A binder for this site on a DNA metabolism protein from Clostridia has to meet two kinds of surface. Helices present aromatic and aliphatic side chains bordered by lysines, while the adjoining glycine-rich loops offer mostly backbone, whose polar groups need partners when water is displaced.

The target sequence: MNQEKRILVCEDSMEGIFSAVYDGWKECAGGCKVNIQTSFPVSMELFTSYREIATDQSKAGKVMRTILMRLGSEVYEQICLAAASADEDRGTAIYYVLHRALGGGRCEKRVMEALADPYVSRVAKMALCVKREYHHYFGFVRFREIGGRFLLAKIQPGNDILSLMALHFSNRFPNENWVIYDEKRQKALCHEKGKECVMRKEVRIQVPGSAVGDMGEYEELWQTFCDSISIEARRNEKLQKQMLALHFRSNMPEFSVKG

The starting nanobody (VHH): EVQLVESGGGLVQPGGSLRLSCAASGFGFAYSIMSWVRQAPGKGLEWVATIGIYGGSTDYVDSVKGRFTISRDNAKKSLYLQMNSLRAEDTAVYYCAKVFPFDPGNFSRGQGTLVTVSS

Here is the predicted structure of the unmutated complex.
Amino acid sequence: MNQEKRILVCEDSMEGIFSAVYDGWKECAGGCKVNIQTSFPVSMELFTSYREIATDQSKAGKVMRTILMRLGSEVYEQICLAAASADEDRGTAIYYVLHRALGGGRCEKRVMEALADPYVSRVAKMALCVKREYHHYFGFVRFREIGGRFLLAKIQPGNDILSLMALHFSNRFPNENWVIYDEKRQKALCHEKGKECVMRKEVRIQVPGSAVGDMGEYEELWQTFCDSISIEARRNEKLQKQMLALHFRSNMPEFSVKG
Amino acid sequence: EVQLVESGGGLVQPGGSLRLSCAASGFGFAYSIMSWVRQAPGKGLEWVATIGIYGGSTDYVDSVKGRFTISRDNAKKSLYLQMNSLRAEDTAVYYCAKVFPFDPGNFSRGQGTLVTVSS
């Protein structure tokens, strides 16, 4: 037993992952084997310590800013795409790629070229898979008009791609009210004509069956979405400034469909 | 609790040499990336050198390349900086630091050791 193992358990989100990277680096700094995951195991492993990591927007922002400013936009894009992966090892792989890129000396801006490194290879594969999935949804998402008021699409993506779809669908349907709902994660990307997209979490959408003869049900559903979007937007004004720094950074065009 | 204690500073003439030491405790030193940073009088902190976990991975600021050598002894939990061909501009307080890239103002360091290069 040559090496103590530490498992950091964080929220299943980009912000959770990066908060765990921050804390893991501060506390373990390459001293122990670090795993970052988003769920507690059913049974505990021997010779392993477990620590729950609180999501901290300031810590996550510092990690992301460091990646962007010191390693450049290409590395930043790949790490953010990998963080959107559903793979449980994404936090661990990202942690060790960053350790390689930032920890040996001057920053290694070409870190993602080192594909012989198993963690670099994992991050590259996860990023590619995430990118392929949201590109697929650009052509696959099927909107259903709800009561003449808005377009609704339901998806069950393998990866957490919803925020990555915002730019594409805002450009494609700028004059429509629409909602893209991730049923697996119970979150919705909402667009009201003339406004920026808003992400709503912990949303349970029950779409009425047939709309024939009952426009009141559709008006009620739309009003609920409008009220939810408005409340979430006001509550998230401070988060939107951070999200603009994190999700809609100057390099987000690399995440969009190019042609 | 991270503790870092620097020593070995002093007054030396230009062209001379000094060897700085840093005694570390309270963390897994053998698995930590370590740096030397310095602060010249009236100036901000400047990164000097970094040594990786594996000991052979080192990097230096251009102004000290070829003159300074960073090393570590994991058995003694010690970090070293061999400074040769010292110049007046190397005058600074030198700090041993545990690397933390995500918040440059929030890294672990000791009290520092003063190096003065003067005739």

All structures here were computed rather than measured, so every effect on binding is a prediction. Numbering runs sequentially along each chain, not by an antibody scheme. Each variant was compared with the parent, the best design up to that point, and its replacements were kept only if it ranked higher.

Phe102→Ser changed a residue in the binder's CDR3 loop whose ring lay among target Val21, Tyr22, Trp25, Val63, Thr66 and Leu102. The variant ranked far lower and could not be placed reliably on the target. A small polar side chain probably left this largely hydrophobic pocket unfilled.

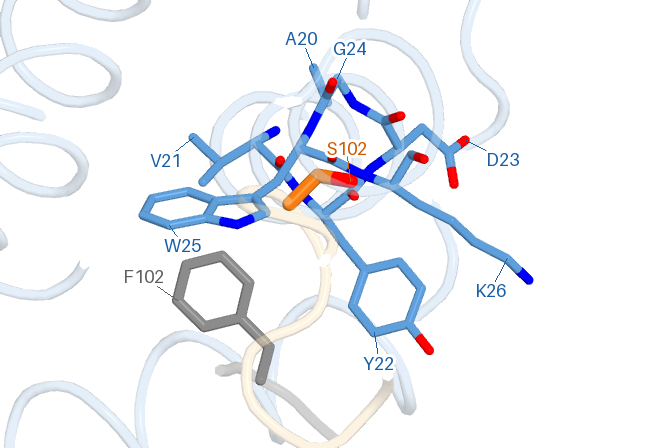
Phe102→Ser laid onto the parent's pose, with the old side chain gray, the new one orange, and target residues including Val21, Tyr22 and Trp25 blue. Each close-up shows one of several predicted models, with close polar atoms joined by dashes; the description keeps to bonds found in a majority of the models.

Ile33→Leu/Ser57→Asn/Pro101→Asn altered all three binding loops. Ile33 had rested on target Gly103, Ser57 had grazed Gly104, and Pro101 had lain against Trp25 and Leu102. The combination ranked far lower, with no dependable binding geometry. Losing proline's rigidity may have loosened CDR3, although the effects could not be separated.

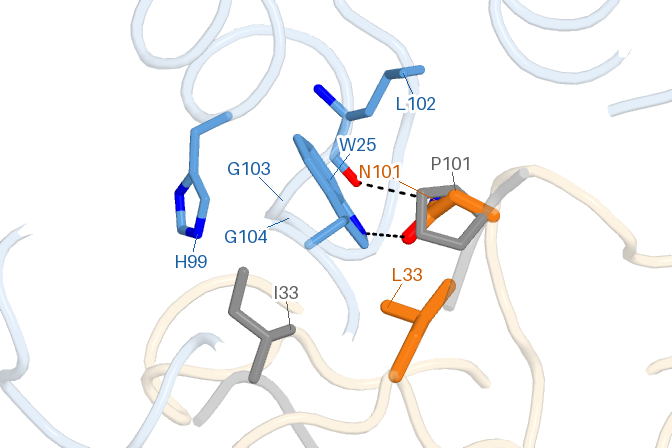
Pro101→Asn and Ile33→Leu beside target Trp25, Leu102 and Gly103.

Gly52→Leu added a side chain in CDR2, where the glycine had just brushed target Gly103 and Gly104. It ranked far below the parent, and no convincing complex emerged. Glycine lets backbones approach closely, so there was probably no room for leucine.

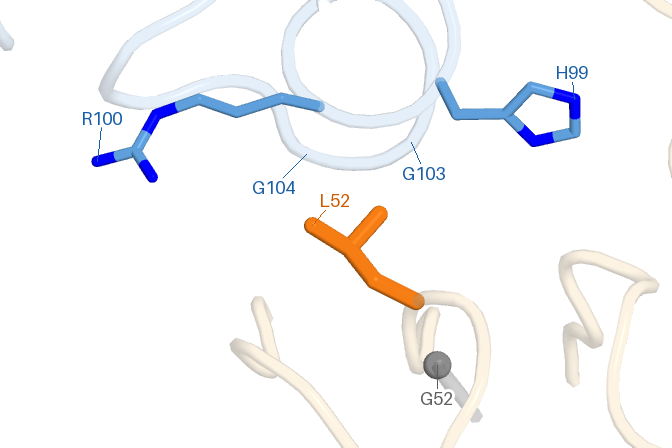
Gly52→Leu near target His99, Gly103 and Gly104.

Tyr31→Ser removed a CDR1 ring that had lain over target Gly30 and Gly31. This variant ranked higher and became the parent. The serine hydrogen-bonded to the backbone of target Cys28 and the binder shifted, so the gain may have come from the bond, the new placement or both.

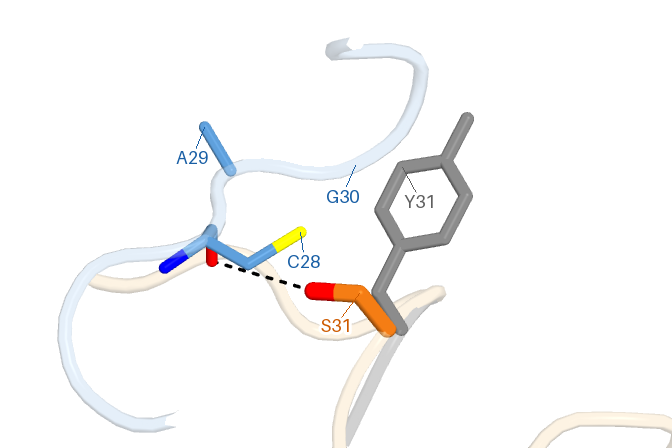
Tyr31→Ser by target Cys28, Ala29 and Gly30, with the old binder laid onto the new pose.

Ile53→Val shortened a CDR2 residue whose backbone hydrogen-bonded to that of target Gly103. The result ranked lower. Valine hardly reached Gly103, and the binder moved. Its Pro101 gained contact with target Leu102, but its Ser57 lost hydrogen bonding to target Gly105 and its Asp59 lost a salt bridge to target Arg106. Isoleucine's extra carbon apparently helped keep CDR2 aligned with this loop.

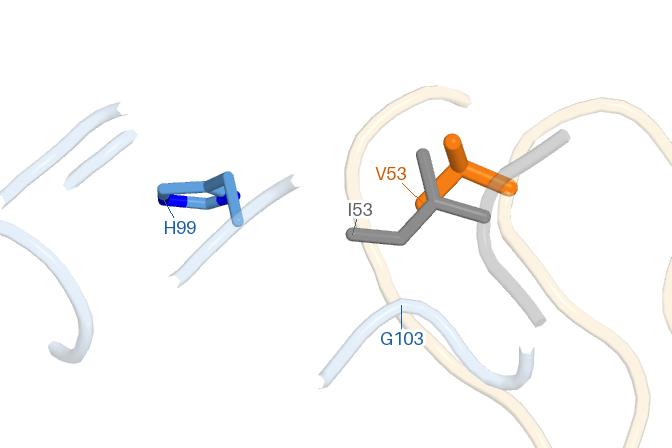
Ile53→Val beside target His99 and Gly103.

Thr58→Ile replaced a CDR2 residue in light contact with target Gly105 and Arg106. It too ranked lower. In the shifted complex, isoleucine only skimmed Gly105, and binder Ser57 lost a hydrogen bond to that glycine's backbone. The cost therefore seemed to come from disturbing a neighbor.

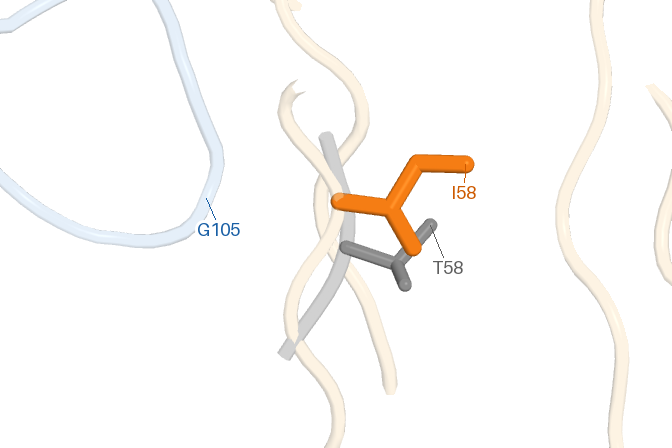
Thr58→Ile next to target Gly105.

Val99→Trp enlarged a CDR3 residue that sat against target Phe248 and Met252 in this parent. The variant ranked far lower and had no well-defined placement. The bulky indole may have crowded the interface or distorted the base of the loop.

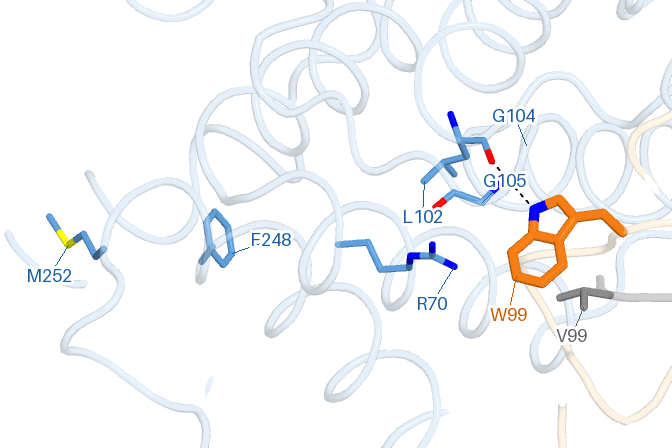
Val99→Trp with target Arg70, Leu102, Phe248 and Met252.

Phe107→Thr took away a CDR3 ring that touched target Met252 and Glu254. The ranking was essentially unchanged, and the parent kept phenylalanine. The binder shifted and threonine found no lasting partner, which suggested that those contacts had contributed little.

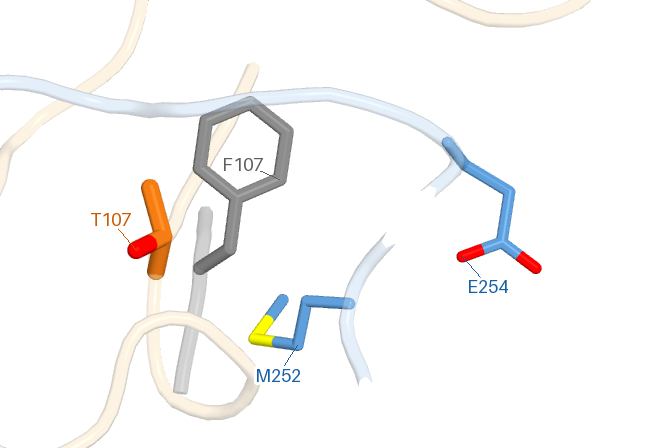
Phe107→Thr near target Met252 and Glu254.

Ser31→Asp/Gly52→Asp/Asp103→Thr redistributed the binder's negative charge. Ser31 had bonded to the backbone of target Cys28, Gly52 had lightly touched the target's Gly103 to Gly105 stretch, and Asp103 had formed a salt bridge with target Lys62. Together the replacements ranked far lower, yielding no trustworthy complex. Removing the salt bridge and putting carboxylates near backbone carbonyls were both plausible costs.

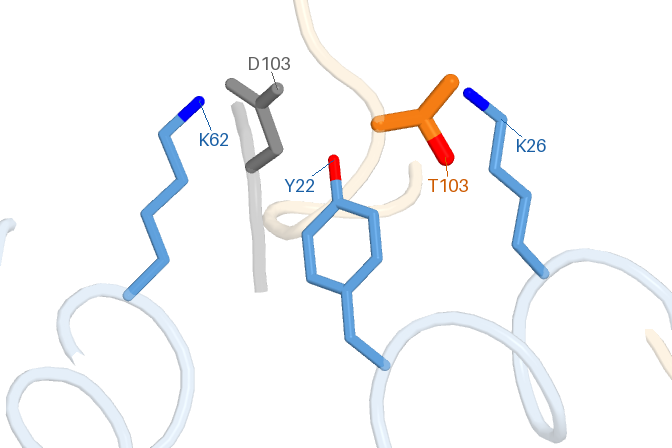
Asp103→Thr laid onto the parent's pose, with target Tyr22, Lys26 and Lys62.

Ile53→Arg/Pro101→Thr/Phe107→Lys exchanged three nonpolar residues for polar ones. Ile53 had paired its backbone with target Gly103, and Phe107 had contacted target Met252 and Glu254. Pro101 had touched target Trp25 and Phe248, its backbone bonding to Thr66. This variant ranked far lower, and its position on the target was uncertain. Proline's loss was again a suspect, but so were the new positive charges.

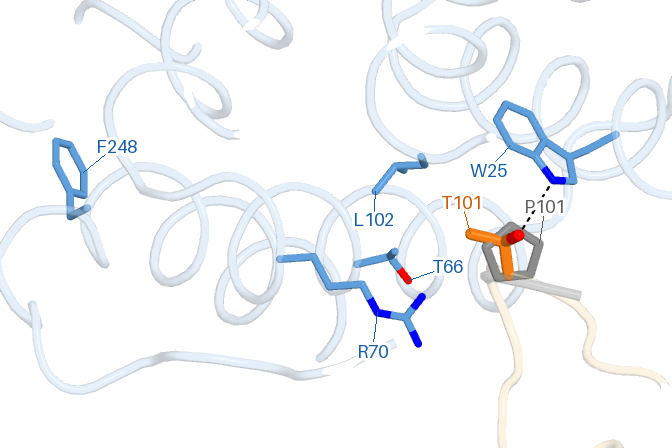
Pro101→Thr among target Trp25, Thr66, Leu102 and Phe248.

Phe102→Tyr added a hydroxyl to the ring enclosed by target Val21, Tyr22, Trp25, Val63, Thr66 and Leu102. The variant ranked far higher and took over as parent, carrying Ser31 with it. Tyrosine kept the same neighbors, but the binder settled differently: its Gly28 formed a backbone hydrogen bond with target Ala29, its Ile33 reached target Trp25, and its Pro101 met target Leu102. The hydroxyl may have suited a partly polar edge of the pocket, though no hydrogen-bond partner was identified.

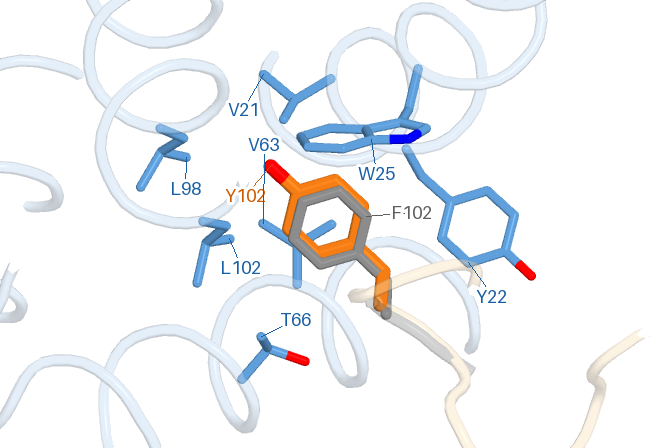
Phe102→Tyr among target Val21, Tyr22, Trp25, Val63, Thr66 and Leu102.

Tyr102→Lys put a flexible, charged chain in place of the ring in that pocket. It ranked far lower, and no credible binding arrangement was found. Lysine presumably could neither match the ring's flat surface nor offset the cost of burying its charge.

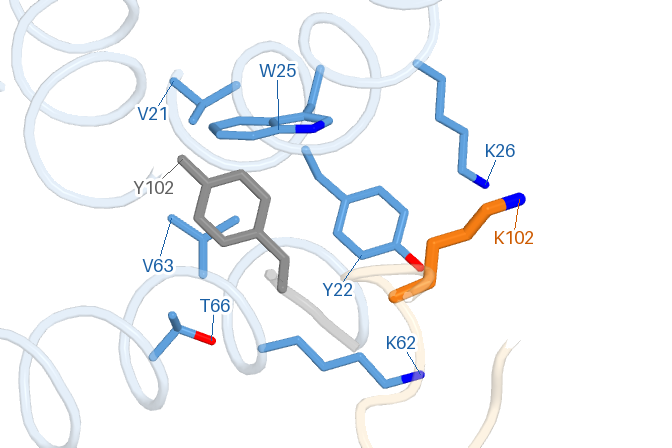
Tyr102→Lys laid onto the parent's pose, with target Tyr22, Trp25, Lys62 and Val63.

Phe100→Asp/Pro101→Val/Tyr102→Phe rewrote the middle of CDR3. Phe100 had covered target Tyr22, Trp25 and Lys26, Pro101 had contacted target Trp25, Leu102 and Thr66, and Tyr102 had filled the pocket. The set ranked far below the parent. Asp100 formed a salt bridge with target Lys26, and Val101 and Phe102 preserved their predecessors' packing, but binder Gly28 and Ile33 let go of target Ala29 and Trp25, respectively. The new charge pair evidently did not make up for the other changes.

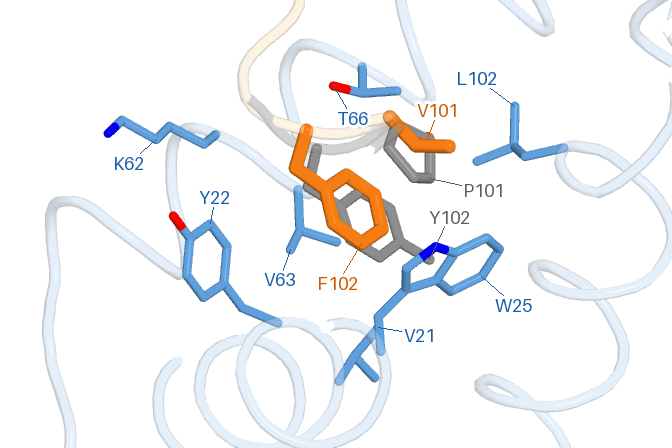
Tyr102→Phe and Pro101→Val with target Tyr22, Trp25, Thr66 and Leu102.

Ser31→Tyr/Val99→Ile/Phe107→Asp changed positions that were by then loosely engaged. Ser31 only grazed target Cys28 and Ala29, and the other two had no persistent target contact. The variant ranked higher, and all three replacements passed into the new parent. Tyr31 lay against target Ala29 and Gly31, Ile99 brushed target Trp25, and Asp107 had no steady partner. Elsewhere, binder Ile53 gained packing with target His99 and Gly103, and binder Asp103 hydrogen-bonded to target Tyr22. No single replacement could take the credit, but tyrosine's return suggested that the preference at position 31 depended on the rest of the design.

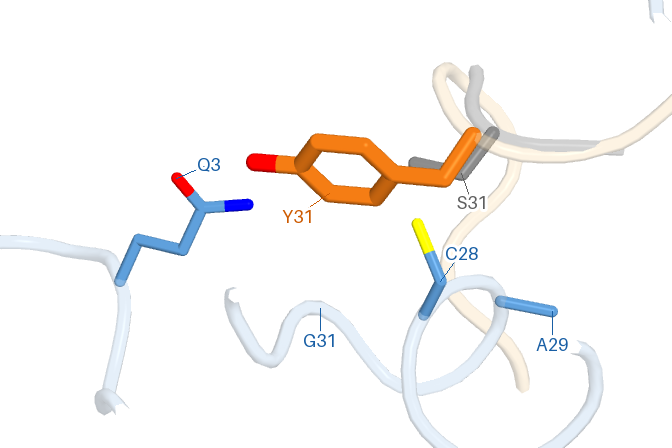
Ser31→Tyr beside target Gln3, Cys28, Ala29 and Gly31.

Tyr102→Phe, now made alone, removed the hydroxyl from the ring in the helical pocket. That was enough to rank far lower. Phenylalanine touched the same residues and binder Asp59 gained contact with target Gly105, but binder Ile33 parted from target Trp25 and binder Pro101 from target Leu102. The hydroxyl thus seemed to influence how the surrounding loops sat.

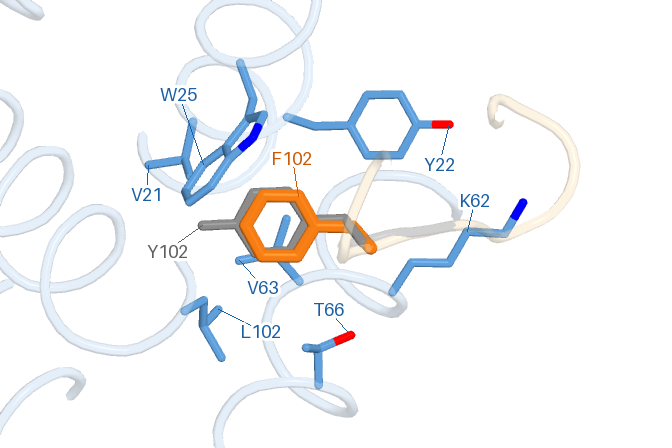
Tyr102→Phe among target Val21, Tyr22, Trp25, Val63 and Thr66.

Gly55→Asp/Tyr102→Phe/Asp103→Glu combined the same pocket replacement with two acidic ones. Gly55 had made no stable contact, while Asp103 had a hydrogen bond to target Tyr22 and a salt bridge to Lys62. Again the variant ranked far lower. Glu103 kept those interactions, and Asp55 remained unengaged. Binder Tyr54, Ser57 and Pro101 gained contacts with target His99, Gly104 and Thr66, respectively, but binder Ile33 and Ile53 left target Trp25, and Ile53 lost its packing against target Gly103. Given the previous variant, the missing hydroxyl could have sufficed to explain the drop.

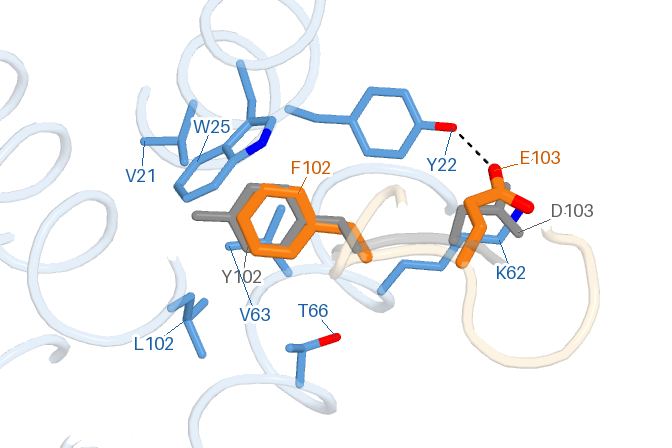
Tyr102→Phe and Asp103→Glu with target Tyr22, Trp25 and Lys62.

Gly52→Ala added just a methyl group where the binder skirted target Gly103, Gly104 and Gly105. It ranked lower. Alanine pressed against Gly104, while binder Ser57 lost its backbone-to-backbone hydrogen bond with target Gly105. Even this small side chain probably held the loops apart.

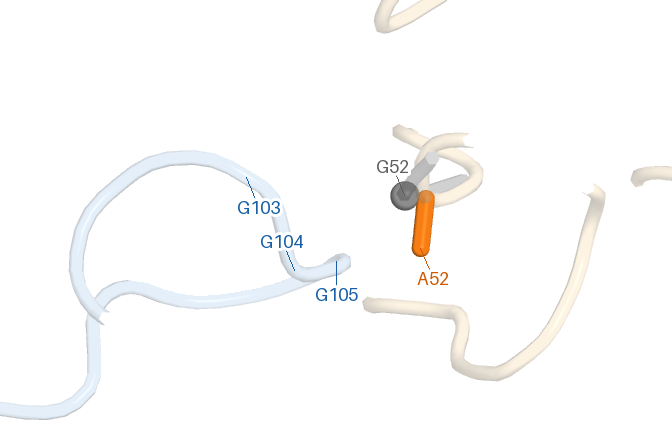
Gly52→Ala facing target Gly103, Gly104 and Gly105.

The best design overall was the one produced by Ser31→Tyr/Val99→Ile/Phe107→Asp. It ranked far higher than the start and had a confidently predicted interface. Because position 31 had returned to tyrosine, its net replacements were Val99→Ile/Phe102→Tyr/Phe107→Asp.

Its sequence: EVQLVESGGGLVQPGGSLRLSCAASGFGFAYSIMSWVRQAPGKGLEWVATIGIYGGSTDYVDSVKGRFTISRDNAKKSLYLQMNSLRAEDTAVYYCAKIFPYDPGNDSRGQGTLVTVSS

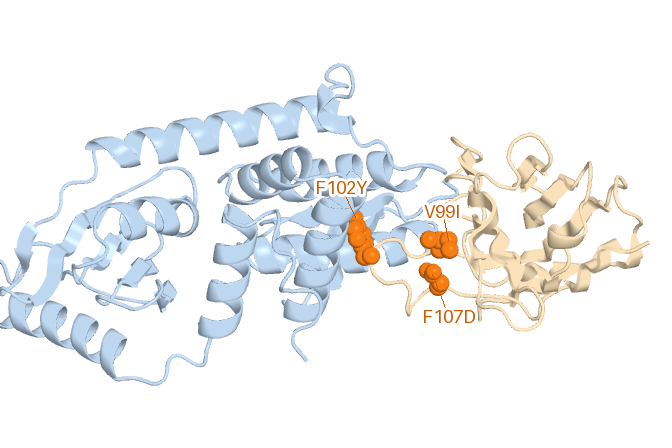
The whole final complex, with the target pale blue, the binder pale orange, and side chains that differ from the start as orange spheres.

Above all, the predictions favored tyrosine at binder position 102, where phenylalanine, serine and lysine all fared far worse than their parents. Around it, the preferred design gathered an aromatic Phe100, a rigid Pro101 and aliphatic Ile33 and Ile53 against target Trp25. An acidic Asp103 met target Lys62 and joined binder Asn106 in hydrogen-bonding to target Tyr22. Of these surrounding positions, only 53 was tested alone.

Along the target's Gly103 to Gly105 loop, the predictions favored close backbone pairing through binder Ile53 and Ser57, supported by Gly52 and Thr58. Binder positions 31 and 107 accepted more variety. The changes to avoid, for predicted binding, were adding a side chain at 52, shortening Ile53, putting isoleucine at 58 or a large ring at 99, and giving up either the ring or the hydroxyl of Tyr102.